Engineer: The target is an ABM domain-containing protein from unclassified Chloroflexota, and the site spans helices, strands and neighbouring loops. Its sequence is: MGENNMVVVQNRITAPASMAERIEHGFGQHSNLNEQPGFVSFKLLKATQAPGVAEDEVLYIASTEWESMEAYEAWRSGDAFARAHSGGQGPMRATLEIFEVKVTR

The binder is a nanobody that starts as: QVQLQESGGGLVQAGGSLRLSCAASGSTVGGSMVTWYRQAPGKQREWVATMMTLGFVIYASSVEGRFTLSRDNAKNTVYLQMNSLKPEDTAVYYCNLADSRGSYWGQGTQVTVSS

Predicted complex (target, then binder):
């Protein structure tokens, strides 16, 4: 009953394998995220098995969990749901996905 | 339409500092991935730093510790603070913004570091 308001917000990041250390370092830096009302957790996940990822690439998921959509939106400084950012001209590509938590055990 | 305006470039002595700005319209920097690139004459474009949509920043090794990327959502602007500048930092600096619709470029701003 209490989990139906929680959301998980994920950035799926694909990058050249040579950038792995820089990505992990960047996400390990200080941010004000832990200070935000309604923030629950952050994890940076590195894929060890992911179909469709080139051998010279790495895939990460930067995953945040929030008590509610409203909490996430307040932190994002008023941005509406930004759709995935596919492509781009840089070495990294990122897409954004947002999920409701339907079941927790 | 998404438009980006870079500013803050100029001539500076080695060891000096400059702050570049990338002001956006038609999209929001807070909902976007914003990247700085630079290109010196006769060289390929080089990635400098990226601000991810979650606000985390990743730097090229050549600039880490000297450059800081930040954003001001109220002004819809991303800043690249460049300290301890070296002659090899001389280049045209370009801002790129990627949002859900695509990827957009500014016209660039020249940075020249003299010895």
């Amino acid at each position: 009953m209490g989990e139906n308001n929680m959301v998980v917000v994920q950035n799926r990041i694909t990058a050249p394998a040579s950038m792995a250390e820089r990505i992990e370092h960047g996400f390990g830096q200080h941010s004000n995220l832990n200070e935000q009302p309604g923030f629950v957790s952050f994890k940076l996940l590195k894929a060890t098995q992911a179909p469709g990822v080139a051998e010279d690439e790495v895939l990460y998921i930067a995953s945040t969990e929030w008590e509610s959509m409203e909490a996430y939106e307040a932190w994002r400084s008023g941005d509406a749901f930004a759709r995935a950012h596919s492509g781009g001209q840089g070495p990294m590509r990122a897409t954004l996905e947002i999920f409701e938590v339907k079941v927790t055990r | 339409q998404v438009q980006l305006q870079e500013s803050g470039g100029g001539l500076v002595q080695a060891g000096g500092s400059l702050r570049l700005s990338c002001a956006a319209s038609g999209s929001t920097v807070g909902g976007s991935m914003v990247t700085w690139y630079r290109q010196a004459p006769g060289k390929q474009r080089e990635w400098v730093a990226t601000m991810m949509t979650l606000g985390f920043v990743i730097y090229a090794s050549s600039v880490e510790g000297r450059f800081t990327l930040s954003r001001d959502n109220a002004k819809n602007t991303v800043y690249l603070q460049m300290n301890s500048l070296k002659p090899e930092d001389t280049a045209v600096y370009y801002c790129n913004l990627a949002d859900s619709r695509g990827s957009y470029w500014g016209q660039g701003t020249q940075v020249t570091v003299s010895s």

How do the two meet?

Analyst: Every structure and outcome here comes from computer prediction rather than measurement. Numbering is sequential along each chain, with no antibody scheme. In the binder's CDR2 loop, M52 lies against target I13 and F27, L54 against target W75, and F56 against target F27, S31 and F42. The binder's W47, T50 and I58 gather around target M92.

Engineer: What does G31N/T50F/S100R do?

Analyst: It is predicted to be tolerated, without a gain, so the starting design remains the current lead. The binder shifts, and F50 reaches target G90 and P91 as well as M92. R100 loses serine's contact with target R83, while position 31 stays peripheral. Gains and losses may cancel.

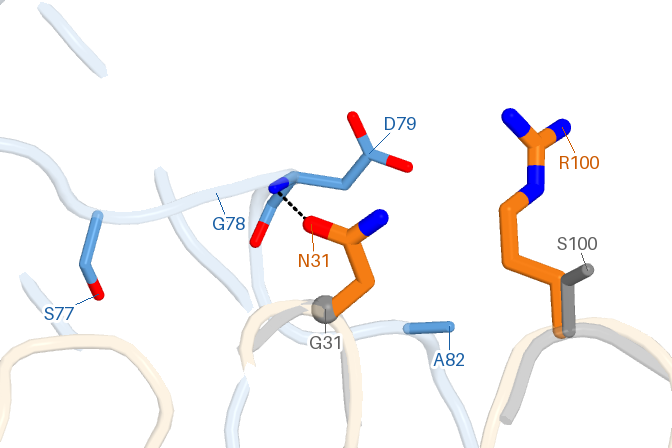
S100R and G31N near target S77, G78, D79 and A82, with the old binder overlaid on the new pose, old side chains gray, new ones orange and target residues blue. Throughout, dashed lines are the polar contacts of just the one model drawn; only those that persist from model to model count as bonds in the text.

Engineer: And G30V/F56K?

Analyst: That is predicted to impair binding. The variant has no reliable placement, so its contacts are unknown. Lysine probably suits the greasy surface of target F27 and F42 poorly, though G30V could contribute.

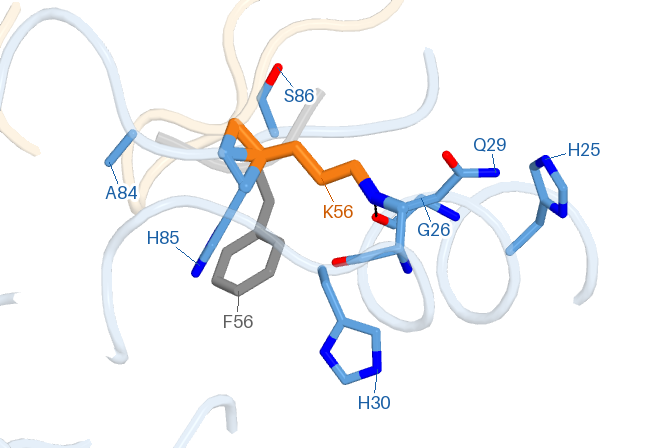
F56K with target H25, G26, Q29 and H30.

Engineer: What about F56L/I58H/S103R?

Analyst: It is predicted to be damaging, and the binding arrangement is uncertain. Leucine lacks the ring that met target F27, and histidine brings polarity where I58 touched target I23 and M92. Either might matter.

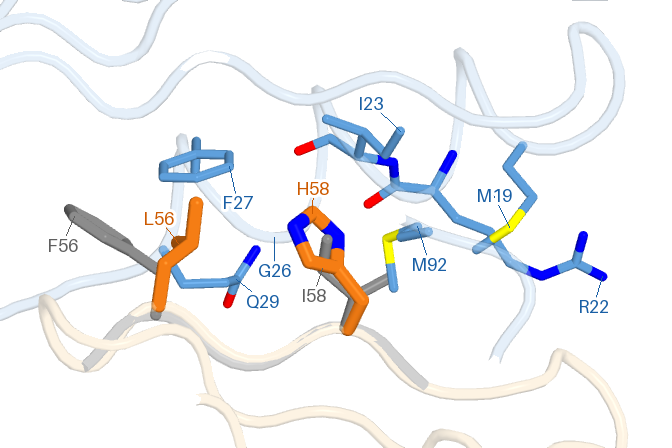
I58H and F56L, overlaid on the earlier pose, near target I23, F27 and M92.

Engineer: How does F56L/Y59A/S103I fare?

Analyst: This too is predicted to impair binding, with no dependable pose. Losing the F56 ring is again a suspect. Y59 bonded to target R22 through its backbone, which alanine retains, but the edits cannot be separated.

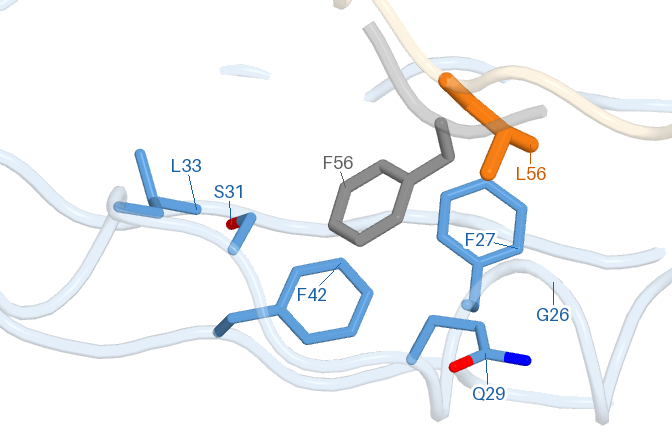
F56L with target F27, S31, L33 and F42.

Engineer: And S32N/T50R?

Analyst: The pair is predicted to be damaging, and no clear complex emerges. S32 had no stable contact, whereas T50 sat against target M92, where a long, charged arginine may fit badly.

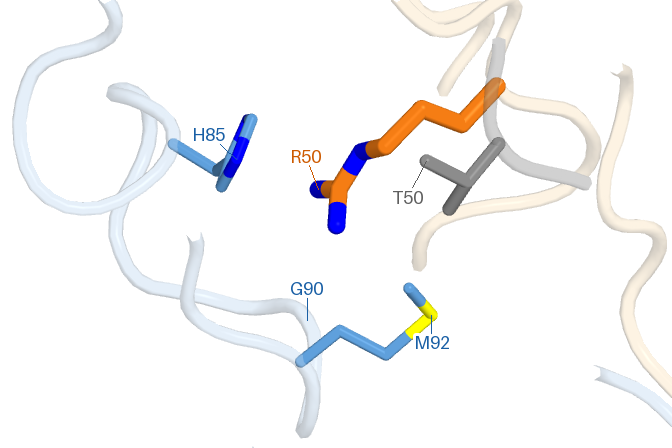
T50R with target H85, G90 and M92.

Engineer: What happens with M52F/D99N?

Analyst: It is predicted to improve binding and becomes the current lead. F52 keeps methionine's contacts with target I13 and F27 and adds M92 and A94. The backbones of binder G30 and T53 also gain hydrogen bonds to target R76. A rigid ring plausibly fills this hydrophobic patch better. Position 99 only grazes the target before and after, but removing its charge could also help.

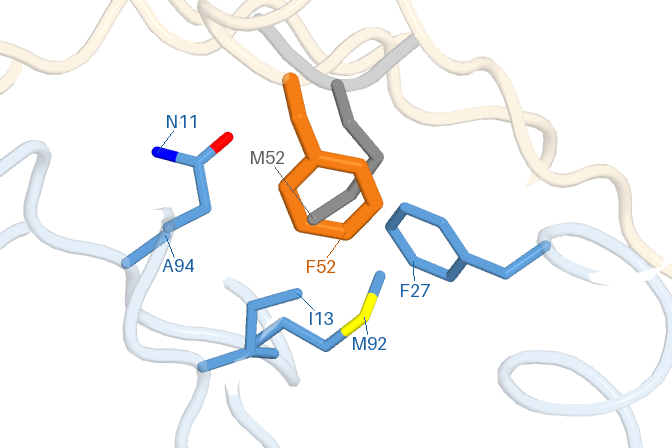
M52F with target I13, F27, M92 and A94.

Engineer: And G30S/T53F/L54H on that lead?

Analyst: It is predicted to impair binding severely. F53 reaches target A82, A94, T95 and L96, but binder positions 30 and 53 lose their backbone bonds to target R76. H54 meets target N11 and W75 while giving up leucine's broad packing, including target V9, T64 and L96. Those losses may outweigh the gains.

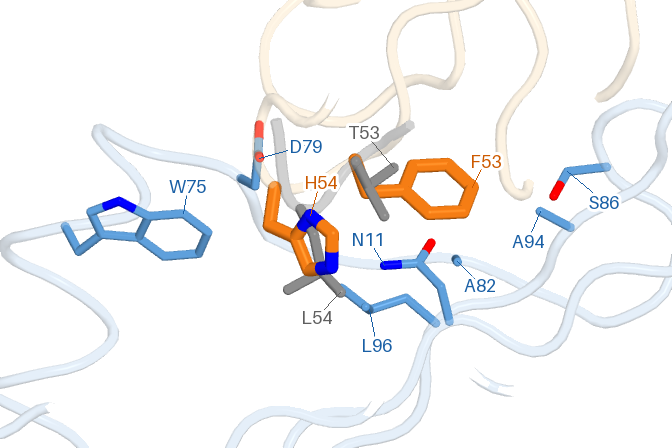
L54H and T53F with target N11, W75, A94 and L96.

Engineer: What about V34L/T53F/S103E?

Analyst: This variant is predicted to be advantageous and takes over as the current lead. F53 gives up threonine's hydrogen bond to target N11, keeps the backbone bond to R76, and spreads over target A84, H85, A94, T95 and L96. Where serine only brushed target G88, E103 hydrogen-bonds to the backbone of target Q89 and G90. Carboxylates suit backbone amides, so both ring and acid may help. L34 makes no lasting contact.

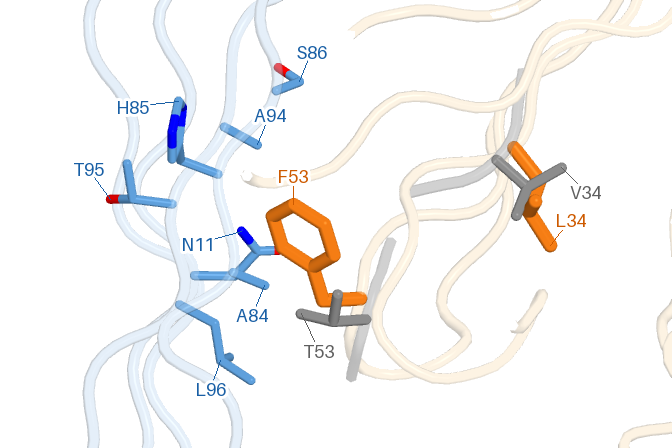
T53F and V34L with target A84, H85, A94, T95 and L96.

Engineer: And F53S/L54P?

Analyst: It is predicted to be highly damaging. The binder moves, and S53 trades the ring's packing for a hydrogen bond to target N11. P54 touches target T64 instead of V9, N11, Y72, W75 and L96. Lost hydrophobic coverage is a likely cause, and proline may distort the loop.

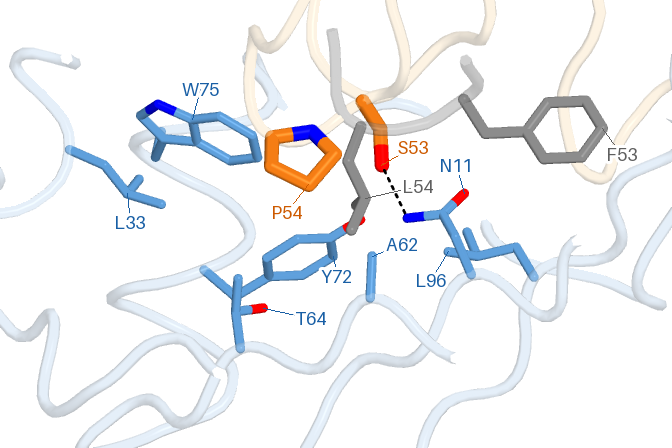
F53S and L54P with target N11, T64, Y72 and W75.

Engineer: How about G30N/F52I/V57N?

Analyst: Binding is predicted to be greatly impaired, with no trustworthy placement. G30 and V57 were marginal contacts, so suspicion falls on branched isoleucine replacing the ring against target I13, F27 and M92, though that edit is not isolated.

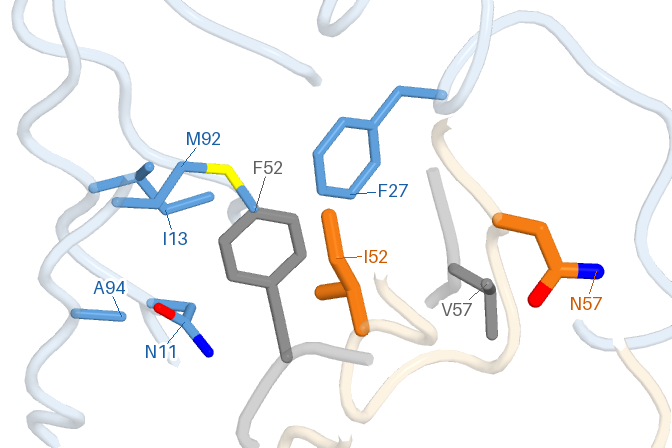
F52I and V57N with target I13, F27 and M92.

Engineer: And F56A/S100R?

Analyst: That is predicted to be very damaging. In a shifted pose, A56 retains target F27 but loses L33 and F42. R100 exchanges a backbone bond with target H85 for a salt bridge to target D79, which apparently cannot make up for the lost packing.

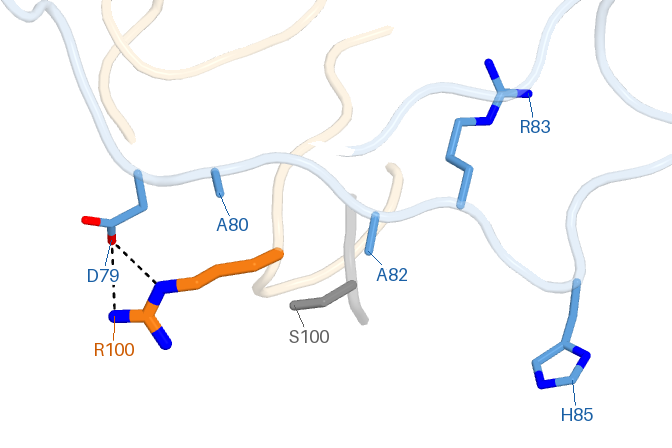
S100R with target D79, R83 and H85.

Engineer: What does F52W/F53W/E103K do?

Analyst: It is predicted to impair binding sharply. W52 adds target N11 and A94, but the binder repositions, and W53 leaves phenylalanine's patch for target N11 and W75. K103 bonds to the backbone of target G88 instead of Q89 and G90. The larger rings may be too bulky together, and the charge reversal may add to the cost.

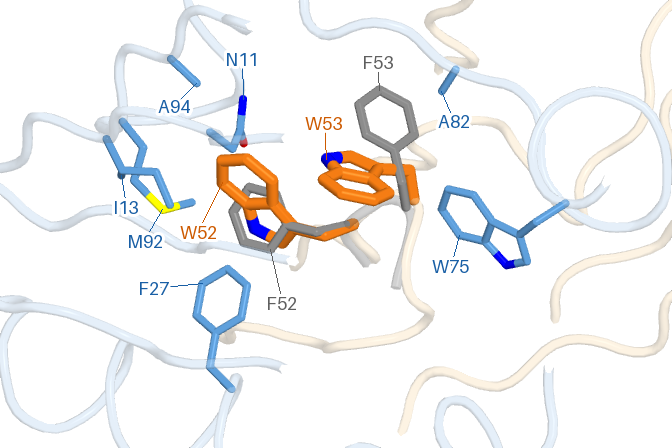
F53W and F52W near target N11, F27 and W75, with the old binder overlaid on the new pose.

Engineer: And F52M/F53S/E103S?

Analyst: It is predicted to be severely damaging, leaving the pose unresolved. The variant removes both rings around target A94 and M92, plus the carboxylate that held the target loop, probably weakening several supports at once.

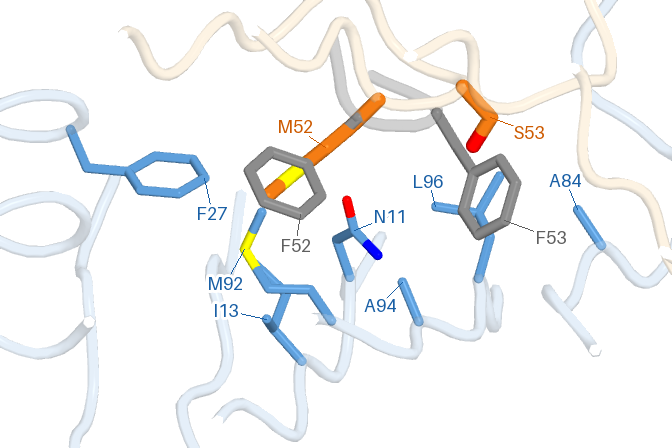
F53S and F52M, overlaid on the earlier pose, near target I13, M92, A94 and L96.

Engineer: What about M33F/F52L?

Analyst: A large impairment of binding is predicted, without a credible arrangement. Leucine may cover target I13, F27 and M92 less well than phenylalanine, while F33 could crowd the spot where flexible methionine met target S86.

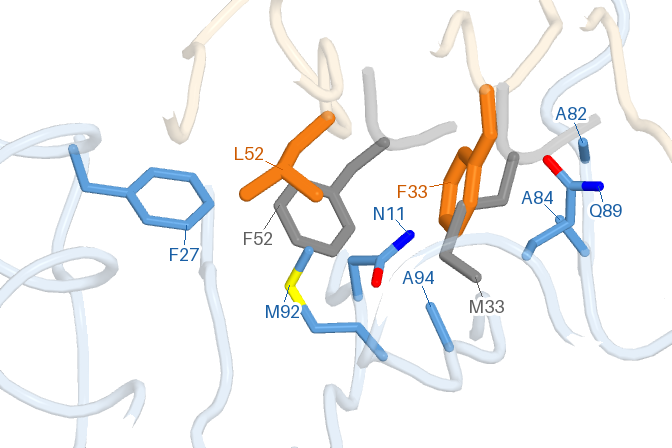
M33F and F52L with target F27, A84, Q89 and M92.

Engineer: And G31W/F52V/V57K?

Analyst: This is predicted to be strongly damaging, and its contacts cannot be assigned. Valine likely leaves the F52 patch underfilled. Tryptophan also adds bulk where glycine skimmed target R76 and A84.

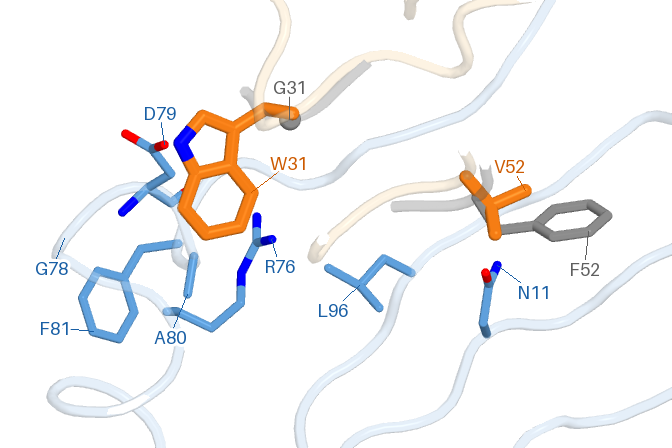
G31W and F52V, overlaid on the earlier pose, near target N11, R76 and D79.

Engineer: How does G30S/L54H/R101S fare?

Analyst: It is predicted to improve binding, making it the current lead. H54 drops leucine's contacts with target V9 and N11, but nestles among target Y72, W75, R76 and L96 and hydrogen-bonds to Y72. Histidine's polar ring seems suited to that partly aromatic, partly polar surface. Binder F56 also gains target H30 and W75, and N99 gains a backbone bond with target G87. S30 stays peripheral, and position 101 still lacks a stable contact.

G30S and L54H appeared earlier, with T53F, in a variant predicted to be far weaker. This design differs from it only by V34L/R101S/S103E, so context appears to matter.

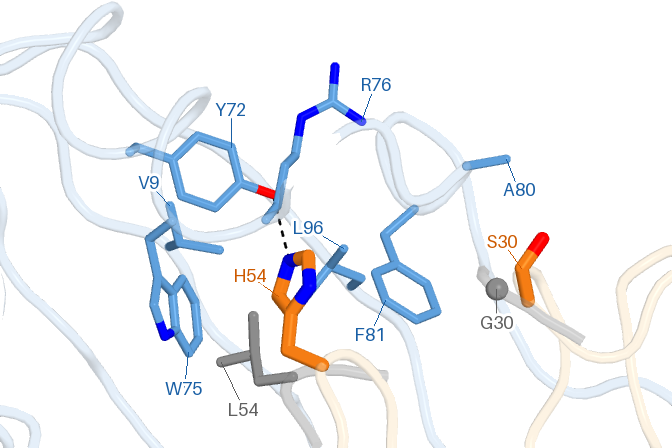
L54H and G30S with target Y72, W75, R76 and A80.

Engineer: And F53Y/F56N?

Analyst: The pair is predicted to impair binding greatly. Y53 bonds to the backbone of target A84 but loses H85, A94 and T95. N56 bonds to the backbone of target G26 but loses H30, L33, F42 and W75. The pose changes, and binder H54 parts from target Y72. The new hydrogen bonds seem a poor exchange for nonpolar packing.

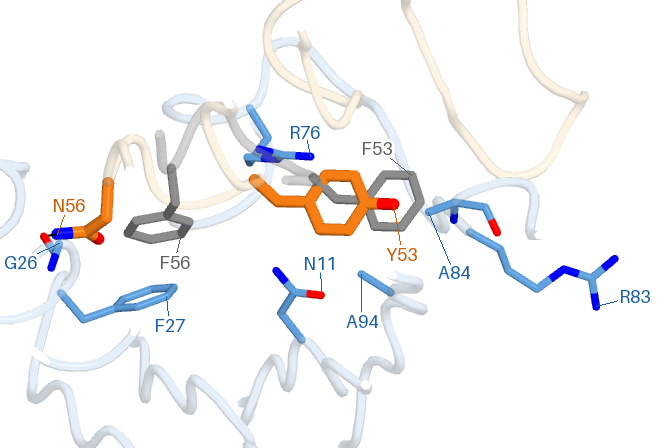
F53Y and F56N with target N11, G26, F27 and A84.

Engineer: What about S30V/F56Y/A98K?

Analyst: It is predicted to be highly damaging, with no settled placement. Tyrosine's hydroxyl may be unwelcome near target L33 and F42, or lysine may not fit where A98 met target S86.

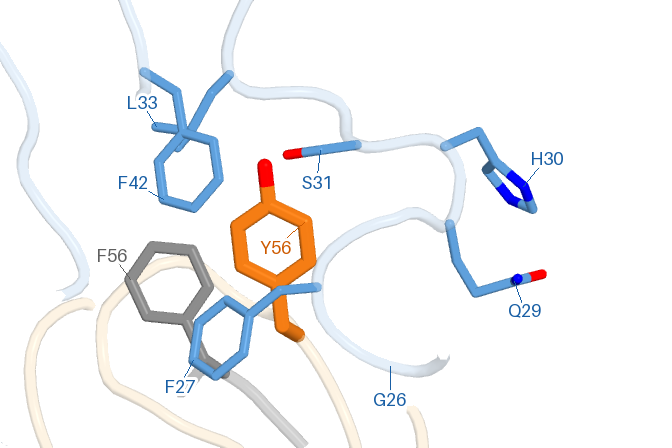
F56Y with target F27, H30, L33 and F42.

Engineer: And F56M/I58T?

Analyst: Binding is predicted to be much impaired, and the geometry is uncertain. Methionine gives up a ring among aromatic neighbours, and threonine offers less nonpolar surface to target I23, F27 and M92. Together they probably loosen the grip around target F27.

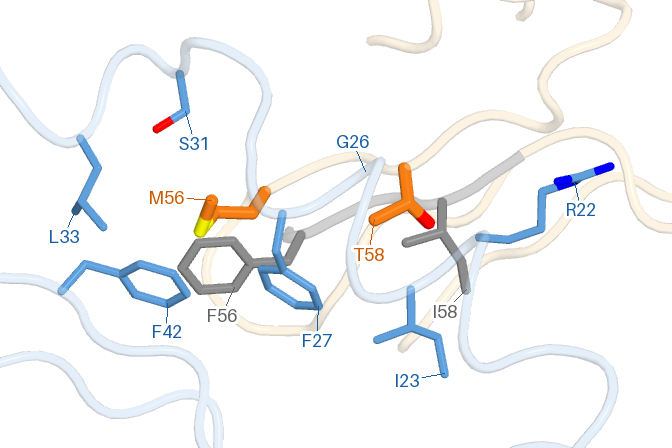
F56M and I58T with target I23, F27, L33 and F42.

Engineer: Which design is best overall?

Analyst: The one carrying G30S/V34L/M52F/T53F/L54H/D99N/R101S/S103E. It is predicted to improve binding greatly over the start, with a confidently modelled interface. Its sequence is: QVQLQESGGGLVQAGGSLRLSCAASGSTVSGSMLTWYRQAPGKQREWVATMFFHGFVIYASSVEGRFTLSRDNAKNTVYLQMNSLKPEDTAVYYCNLANSSGEYWGQGTQVTVSS

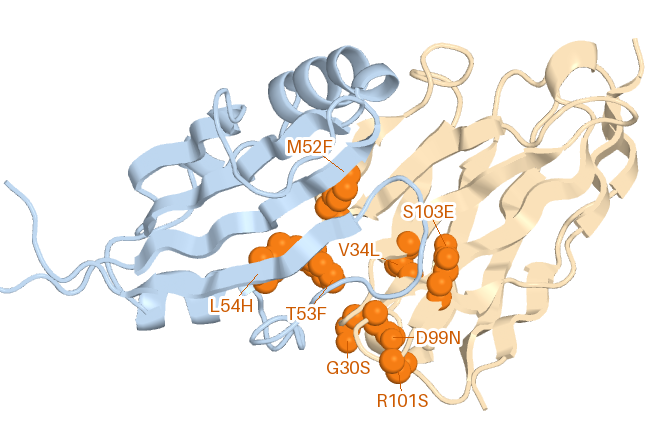
The final complex, with the target pale blue, the binder pale orange and side chains that differ from the start as orange spheres.

Engineer: So what does this target want from a binder?

Analyst: The predictions favor an aromatic CDR2: F52 against target I13, F27 and M92; F53 across target A84, H85 and A94 to L96; and F56 among target F27, H30, L33, F42 and W75. Nonpolar I58 and framework W47 extend that surface around target M92. Position 54 accepts leucine or, in a suitable context, histidine bonded to target Y72. In CDR3, the favored design holds the target's H85 to G90 loop through the backbones of N99 and S100 and through glutamate at 103.

They disfavor smaller replacements for the phenylalanines at 52, 53 and 56, tyrosine at 53 or 56, paired tryptophans at 52 and 53, proline at 54, polar residues at 58, and positive charge at 50 or 56. Because every variant combines edits, these preferences are inferences, best supported by the recurring pattern at 52 and 56.